# An antibody Fv against a Segatella copri zinc finger protein

The surface this antibody covers is largely helical and hydrophobic, bordered by loops and a short stretch of strand. It belongs to a CHC2-type zinc finger domain-containing protein from Segatella copri, possibly shown here as just one domain.

Target: MDINEIKQVPIVDFLYILGIEPVKHKASGLWYHAPYRNDRNPSLRVSTDKNVWYDYGIARGGDIFNLAGGIHQQQ

Starting design: VH: QVQLVQSGAEVKKPGASVKVSCKASGYISIFIRIHWVRQAPGQRLEWMGWIHHDFLIIRYSQKFQDRVTITRDTSTTTAYMELSSLRSEDTAVYYCALVLGKDGLNFIEIWGQGTMVTVSS VL: DIVMTQSPDSLAVSLGERATINCKSSQSLQRFGSTKNNLAWYQQKPGQPPNLLIYWASTRASGVPDRFSGSGSGTDFTLTISSLQAEDVAVYYCHQTKQIPQTFGGGTKVEIK

Backbone model:
């Protein structure tokens, strides 16, 4: 198990195993309520093509490590 | 092939705490998650929480959130579940269980042998 | 929380006959954007941990005999044992993995008639 294998994990599957599913699918990607904050509107976009995320509510994004880090810190 | 071996049976008094260990052996993948599930005599299985191996992401059932602590020791491939403020209704078999991240992705496949915890006054 | 309701609570079936166990969830278990459902079936014999029988509602786990099959989608699911054998005497549980907390049905005890 290494960093390169983890980066290949789709963010969609990572969120799925956490019990977190998108609330809508638009041409621009899959949209979620951000799992690390009280996000009443689906502000988190996941790009399946690039395997990255962007949270328009806080103007931040990243890869699976950044997302996992944010979730870990909130717990 | 992965195996889960749990610590032995425990007898506790009300108000005490119990800490159950669960050692995983064999191949470990990046989707490995260890679940804790209990079963009181004659009752249904009850999910308590889980820990994600790689990210130390922990989720608890809201019912247990105030009393349960799930931890992991990466150096020994051991997970722990500690339940505090024990009551007689906490008498149950406590299982650790594993998801291997295969075709099933999110389904428990491997169960530990169970640890009987008896809470009596 | 997603409530899982099994029926019947107990079932007596003659050897070689069909056993049917139902499971209903309070919310759809369908994975977003997929035909797959977040539903598993477990068999538990006395003094033993549960064993996985079916995942994704209808996919048989490795080593599970062909007489076990799962069907259903959304909120209604069925486990079928097409020809009951003596070793199938057990309690059967459905389990949803769509949401935390993951929840189990109340169980169905299968006995020989």
């Amino acid at each position: 198990m290494d960093i390169n294998e983890i980066k290949q994990v789709p963010i969609v599957d990572f969120l799925y195993i956490l019990g977190i599913e998108p609330v809508k699918h638009k041409a621009s990607g899959l949209w979620y309520h951000a799992p690390y904050r009280n996000d009443r509107n689906p502000s988190l976009r996941v790009s399946t093509d690039k395997n990255v995320w962007y949270d328009y509510g806080i103007a931040r994004g990243g890869d699976i490590f950044n997302l996992a880090g944010g979730i870990h810190q909130q717990q | 092939q992965v195996q889960l071996v749990q610590s032995g049976a425990e007898v506790k008094k009300p108000g005490a705490s119990v800490k159950v260990s669960c050692k995983a052996s064999g191949y470990i993948s990046i989707f490995i998650r260890i679940h804790w599930v209990r079963q009181a005599p004659g009752q249904r299985l009850e999910w308590m929480g889980w820990i994600h191996h790689d990210f130390l992401i922990i989720r608890y059932s809201q019912k247990f959130q105030d009393r349960v602590t799930i931890t992991r020791d990466t150096s020994t491939t051991t997970a722990y579940m500690e339940l505090s403020s024990l009551r007689s209704e906490d008498t149950a078999v406590y299982y650790c269980a594993l998801v291997l991240g295969k075709d099933g992705l999110n389904f428990i496949e491997i169960w530990g042998q169970g640890t009987m915890v008896t809470v009596s006054s | 929380d997603i409530v899982m309701t099994q029926s019947p609570d107990s079932l007596a079936v003659s050897l070689g006959e069909r056993a049917t166990i139902n499971c209903k969830s309070s919310q759809s278990l369908q994975r977003f954007g997929s035909t797959k459902n977040n539903l598993a079936w477990y068999q538990q014999k006395p003094g033993q941990p549960p064993n996985l029988l079916i995942y994704w509602a209808s996919t048989r786990a490795s080593g599970v005999p062909d007489r076990f099959s799962g069907s259903g989608s959304g909120t209604d699911f069925t486990l079928t044992i097409s020809s009951l054998q003596a070793e199938d005497v057990a309690v059967y549980y459905c389990h949803q993995t769509k949401q935390i907390p993951q929840t189990f049905g109340g169980g169905t005890k299968v006995e020989i008639k």

Binder residues are marked VH or VL, and unmarked residues belong to the target. Numbering runs sequentially along each chain, not by an antibody scheme. All structures and binding effects here are computed, not measured. Each variant is made from, and compared with, the best design so far.

## VH Ile57Leu and VL Phe32His

VH Ile57, in CDR-H2, rests against Phe14, Leu18, Ala68 and Ile71. VL Phe32, in CDR-L1, touches Glu21, Pro22 and Lys24, and its backbone hydrogen-bonds to Glu21. Does this variant hold onto the target as well as the starting design?

Prediction: No, it holds on far less well. The model cannot place it reliably, so its contacts are unknown and neither replacement can be singled out.

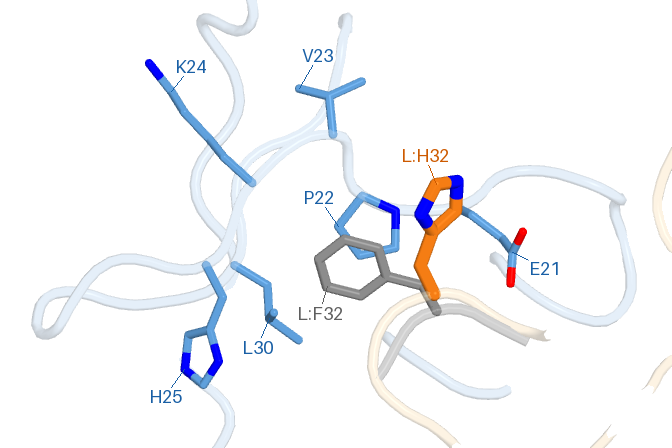
VL Phe32His near Glu21, Pro22 and Lys24, with the variant laid onto the earlier pose (old side chain gray, new orange, target residues blue). The close-ups each come from a single predicted structure, whose polar contacts are dashed; some don't hold up in repeat predictions, and the text doesn't count them.

## VL Phe32Tyr

Here a hydroxyl is added to the ring lying against Glu21, Pro22 and Lys24. Is the interaction likely to be reinforced?

Prediction: No, it is likely undermined. Again no dependable pose emerges. The hydroxyl may be hard to accommodate, but there are no contacts to confirm this.

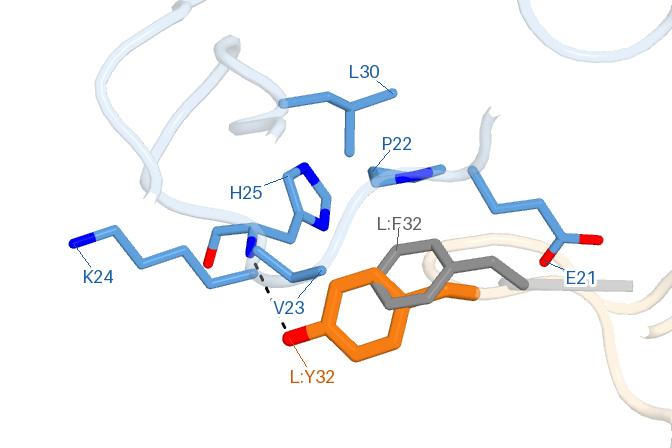
VL Phe32Tyr beside Glu21, Pro22 and Lys24.

## VH Ile30Met

VH Ile30, in CDR-H1, meets Met1, Glu5, Ile6 and Val9. Does methionine here leave binding intact?

Prediction: No, it impairs binding. VH Met30 touches only Ile6, and farther away VL Phe32 loses Glu21. A flexible, unbranched side chain may seat this loop less well.

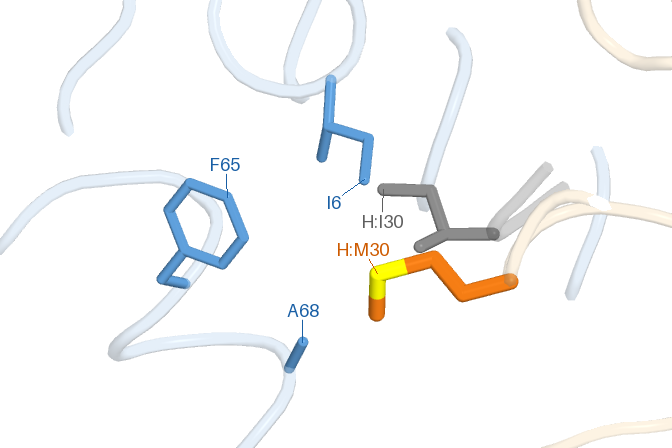
VH Ile30Met near Ile6, Phe65 and Ala68, with the old binder laid onto the new pose.

## VH Ile30Leu

True or false: leucine in place of the same isoleucine, against Met1, Glu5, Ile6 and Val9, would boost affinity.

Prediction: False; affinity stays about level. VH Leu30 keeps Met1 and Glu5 but not Ile6 or Val9. A branched side chain of the same size seems an adequate substitute.

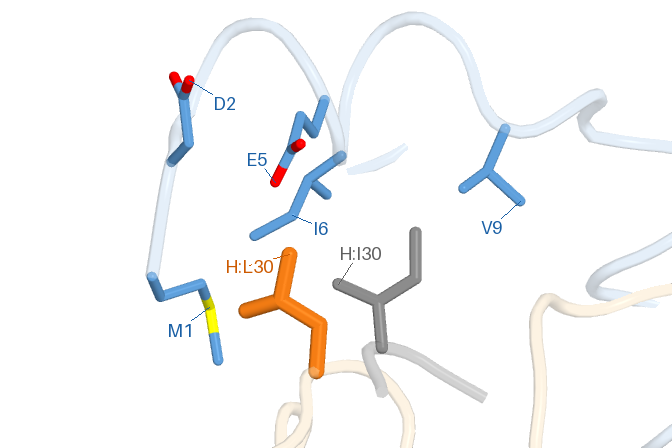
VH Ile30Leu among Met1, Glu5, Ile6 and Val9.

## VH Ile58Tyr and VL Phe32Ser

VH Ile58 hydrogen-bonds to Gln75 through its backbone, while VL Phe32 covers Glu21, Pro22 and Lys24. With both replaced, does the antibody hold on as well as before?

Prediction: Yes, about as well, and the starting design remains the best so far. Both backbone hydrogen bonds survive, and VH Tyr58 now leans on Gln75. VL Ser32 touches only Glu21, and VL Lys98 loses its salt bridge to that residue. Gains and losses may cancel, but the ring at VL 32 appears dispensable in this pairing.

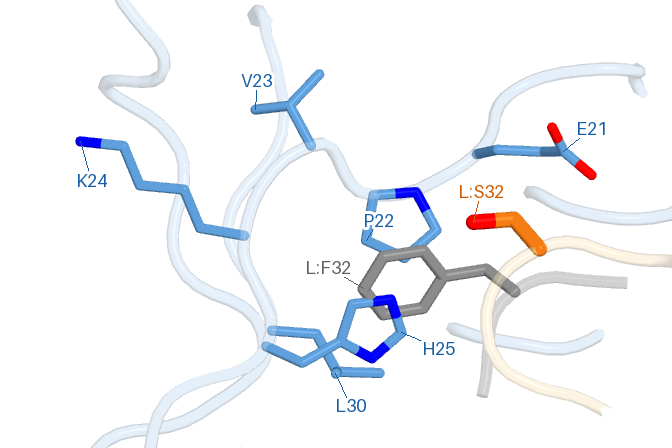
VL Phe32Ser beside Glu21, Pro22 and Lys24.

## VH Asp54Tyr

VH Asp54, in CDR-H2, touches only Met1. Is tyrosine here likely to reinforce the interaction?

Prediction: Yes, it is likely reinforced greatly, and this variant becomes the best design so far. VH Tyr54 reaches Ile6 and Phe65, while VH Phe31 picks up Met1 and VH Ile57 gains His72. An aromatic ring probably suits these nonpolar helical residues much better than a carboxylate, which is costly to strip of water.

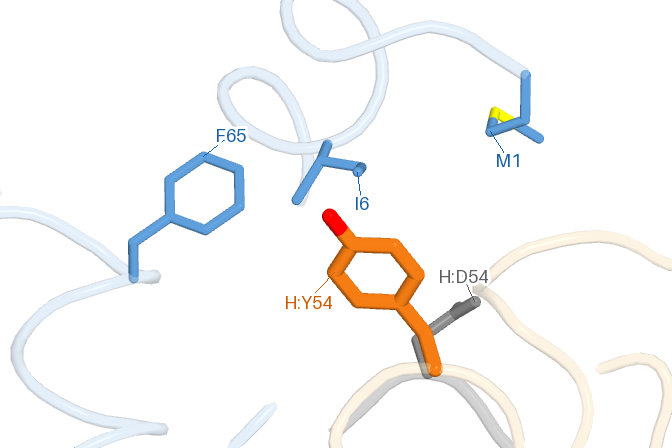
VH Asp54Tyr with Met1, Ile6 and Phe65.

## VH Ile57Trp and VL Ile100Phe

VH Ile57 now sits against Phe14, Ala68, Ile71 and His72, and VL Ile100, in CDR-L3, grazes Leu18. Do these two aromatic replacements leave binding intact?

Prediction: No, they impair it. VH Trp57 adds Leu18, Gln75 and a hydrogen bond to His72, and VL Phe100 settles onto Leu18. However, VH Phe55 loses Phe65, and VH Leu56 loses its backbone bond to Gln75. The added bulk may displace neighbours, though either replacement could be responsible.

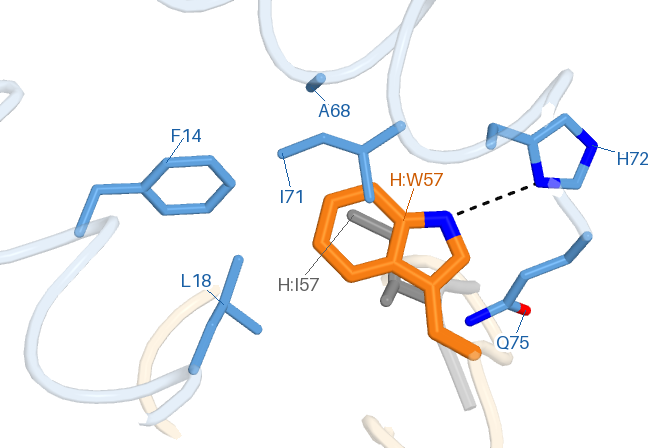
VH Ile57Trp among Phe14, Leu18, Ala68, Ile71, His72 and Gln75.

## VH Tyr27Phe and VH Leu105Ala

VH Tyr27, in CDR-H1, only brushes Met1, as VH Leu105, in CDR-H3, does Ile17. True or false: trimming both would boost affinity.

Prediction: True, affinity goes up, and both replacements are carried forward. Neither new residue keeps a consistent contact with the target. VH Arg33 regains a hydrogen bond to the Ile17 backbone, while VH Ile57 loses Phe14. The benefit may be indirect, but the contacts do not settle its source.

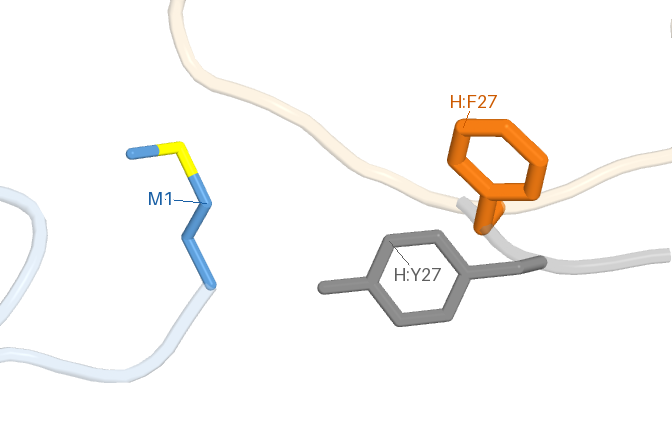
VH Tyr27Phe near Met1.

## VH Leu56Asn

VH Leu56, in CDR-H2, hydrogen-bonds to Gln75 through its backbone. With asparagine here, does the antibody hold on as well as before?

Prediction: No, it holds on far less well. VH Asn56 keeps that bond and adds one to His72, while VH Arg33 loses its bond to Ile17. These contacts do not explain so large a drop; perhaps leucine helps shape this hydrophobic loop.

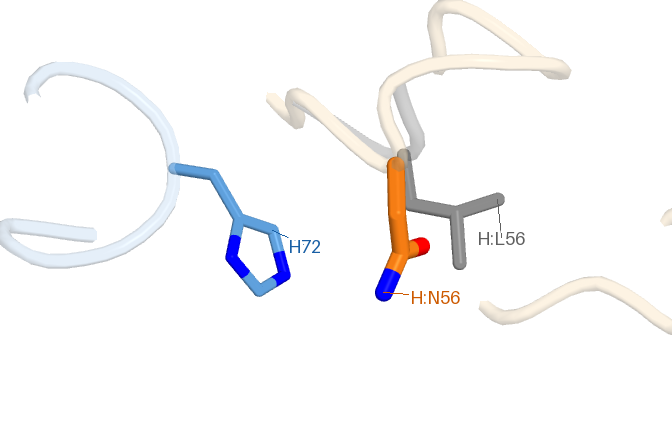
VH Leu56Asn beside His72.

## VL Asn38Leu

VL Asn38, in CDR-L1, lies against Tyr16 and hydrogen-bonds to it. Is leucine likely to reinforce the interaction?

Prediction: No, it is likely undermined severely. VL Leu38 still touches Tyr16 but cannot make the hydrogen bond. VL Trp56 also loses Tyr16, and VH Asn106 loses Ile17. The amide probably satisfies the tyrosine's hydroxyl and helps position the surrounding residues.

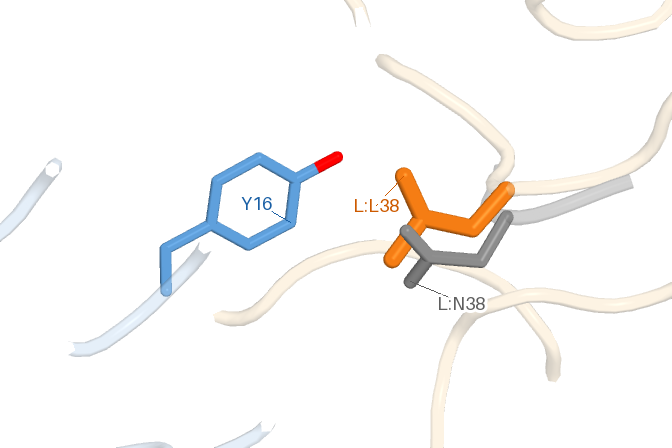
VL Asn38Leu beside Tyr16.

## VH Phe31Leu

VH Phe31, in CDR-H1, spans Met1, Val9 and Ile17. Does leucine leave binding intact?

Prediction: No, it impairs binding. VH Leu31 keeps Val9 but trades Met1 and Ile17 for Glu5 and Ile6, and VH Asn106 loses Tyr16. The smaller side chain seems unable to bridge the same stretch of surface.

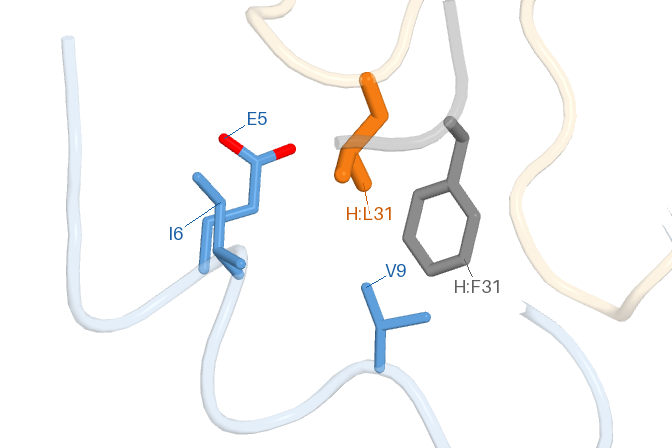
VH Phe31Leu near Glu5, Ile6 and Val9, with the old binder laid onto the new pose.

## VL Gly33Leu

VL Gly33, in CDR-L1, has no lasting contact with the target. True or false: leucine here would boost affinity.

Prediction: False; affinity goes down. VL Leu33 reaches His25 on the strand, but VH Arg33 loses its bond to Ile17 and VH Asn106 loses Tyr16. Glycine may permit a loop shape that matters more than the added contact.

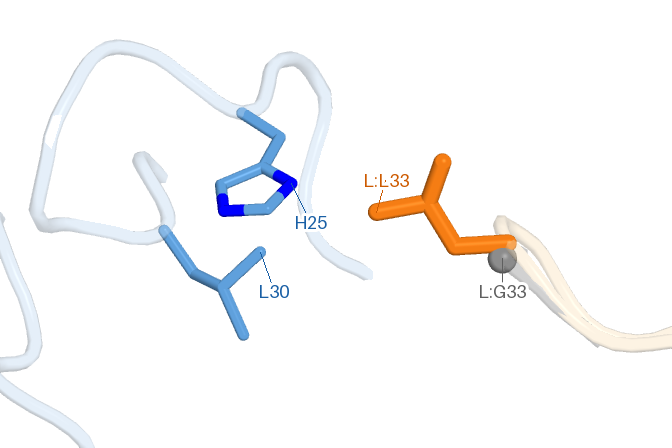
VL Gly33Leu near His25 and Leu30.

## VH Arg33Leu and VL Ser34Thr

VH Arg33, in CDR-H1, rests on Ile17 and hydrogen-bonds to its backbone. VL Ser34, in CDR-L1, makes no regular contact. Does this variant hold on as well as before?

Prediction: Yes, and even better, making it the best design so far. VH Leu33 stays on Ile17, while VH Asn106 takes over the hydrogen bond to that backbone. VH Phe55 regains Ile6, VH Ile57 regains Phe14, and VL Thr34 stays clear of the target. Removing a charge beside nonpolar Ile17 plausibly helps, but neither replacement is tested alone.

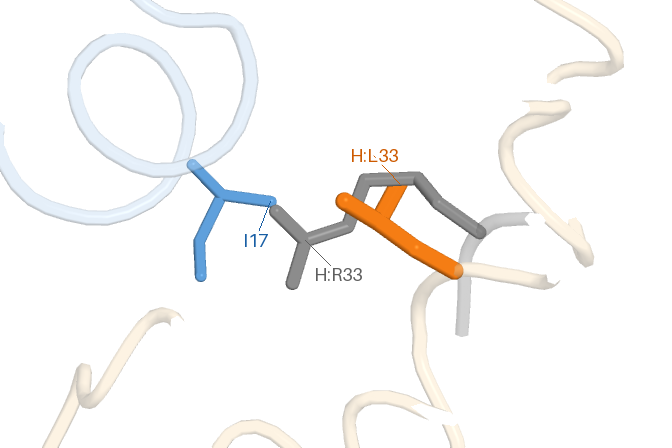
VH Arg33Leu beside Ile17.

## VH Gly104Asn

VH Gly104, in CDR-H3, skims Asp13, Tyr16 and Ile17. Is asparagine likely to reinforce the interaction?

Prediction: No, it is likely left much as is, so the replacement is not kept. VH Asn104 touches Asp13 and hydrogen-bonds to it. That bond may merely replace bonds to water, for little net gain.

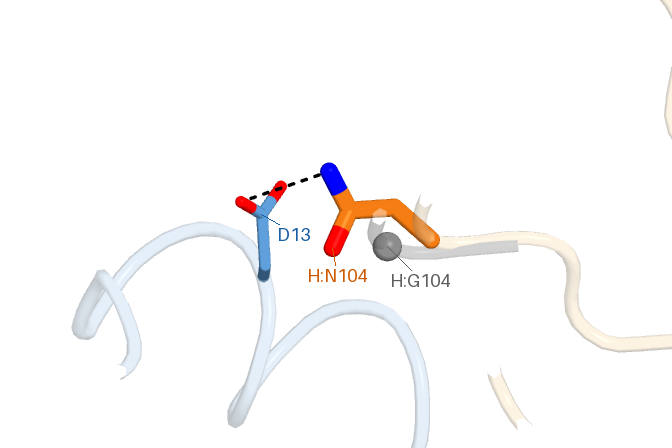
VH Gly104Asn beside Asp13.

## VL Arg31Phe

VL Arg31, in CDR-L1, forms a salt bridge with Asp13 and lies along Tyr16. Does phenylalanine leave binding intact?

Prediction: No, it impairs binding badly. VL Phe31 touches Tyr16, Glu21 and Pro22, but the salt bridge is gone and VL Phe32 loses its packing against Glu21. Nonpolar contact probably cannot replace a positive charge on this acidic patch.

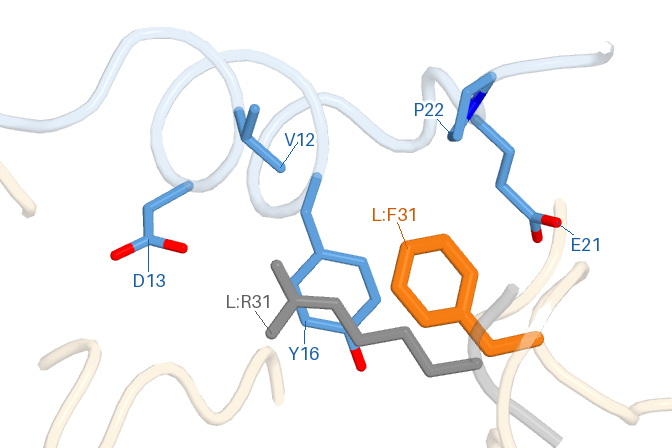
VL Arg31Phe among Asp13, Tyr16, Glu21 and Pro22.

## VH Ile32Phe and VL Trp56Val

VH Ile32, in CDR-H1, lightly touches Met1 and Ile17, while VL Trp56, in CDR-L2, lies against Tyr16. True or false: replacing both would boost affinity.

Prediction: False; affinity falls sharply. Neither new residue stays in contact with the target, and VH Asn106 loses its bond to Ile17. Losing the tryptophan beside Tyr16 is a plausible cause, though VH Phe32 may also distort its loop.

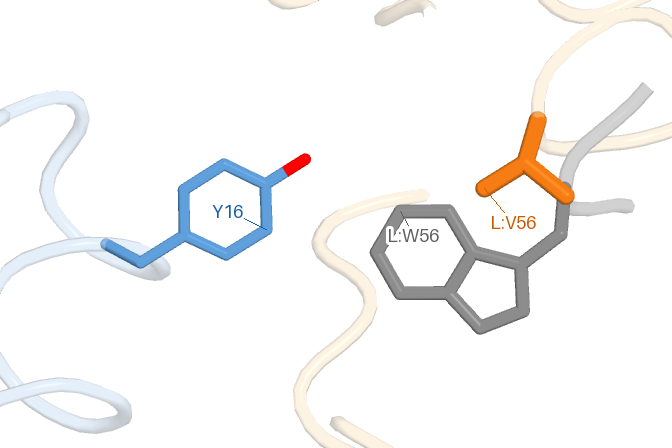
VL Trp56Val near Tyr16.

## What this target wants from a binder

The best design overall carries VH Tyr27Phe, Arg33Leu, Asp54Tyr and Leu105Ala, together with VL Ser34Thr. It is predicted to bind far better than the start, and its interface is modelled with confidence.

Final design: VH: QVQLVQSGAEVKKPGASVKVSCKASGFISIFILIHWVRQAPGQRLEWMGWIHHYFLIIRYSQKFQDRVTITRDTSTTTAYMELSSLRSEDTAVYYCALVLGKDGANFIEIWGQGTMVTVSS VL: DIVMTQSPDSLAVSLGERATINCKSSQSLQRFGTTKNNLAWYQQKPGQPPNLLIYWASTRASGVPDRFSGSGSGTDFTLTISSLQAEDVAVYYCHQTKQIPQTFGGGTKVEIK

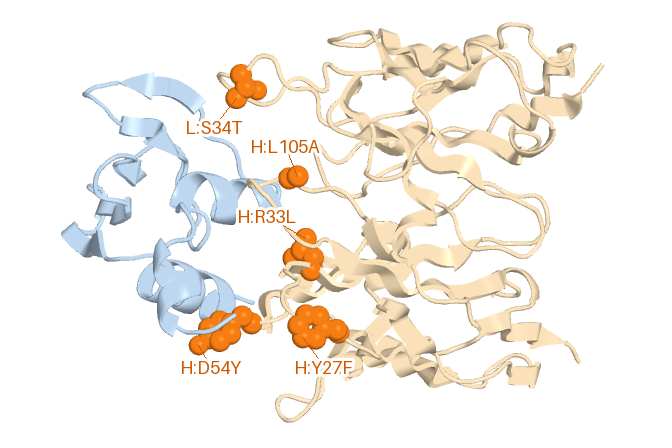
The final complex, with the target pale blue, the binder pale orange and the side chains that differ from the start as orange spheres.

On the nonpolar helical surface, the predictions favor a hydrophobic CDR-H2: VH Tyr54 by Ile6, VH Phe55 against Phe14 and Phe65, and VH Ile57 against Leu18, Ala68 and Ile71. Leucine is preferred to asparagine at VH 56, whose backbone joins that of VH 58 in holding Gln75. In CDR-H1 they favor isoleucine or leucine at VH 30, phenylalanine at VH 31 and, more tentatively, leucine at VH 33.

Around Tyr16 they favor specific partners: positive VL Arg31 for Asp13, the amide of VL Asn38 for the tyrosine and probably the broad ring of VL Trp56. VH Asn106 bonds to the Ile17 backbone, and VL Lys98 and the VL 32 backbone engage Glu21.

The predictions argue against a carboxylate at VH 54, tyrosine at VL 32, leucine for the glycine at VL 33, and nonpolar substitutes at VL 31 or VL 38. They also discourage pursuing a new contact at the expense of those its neighbours already make.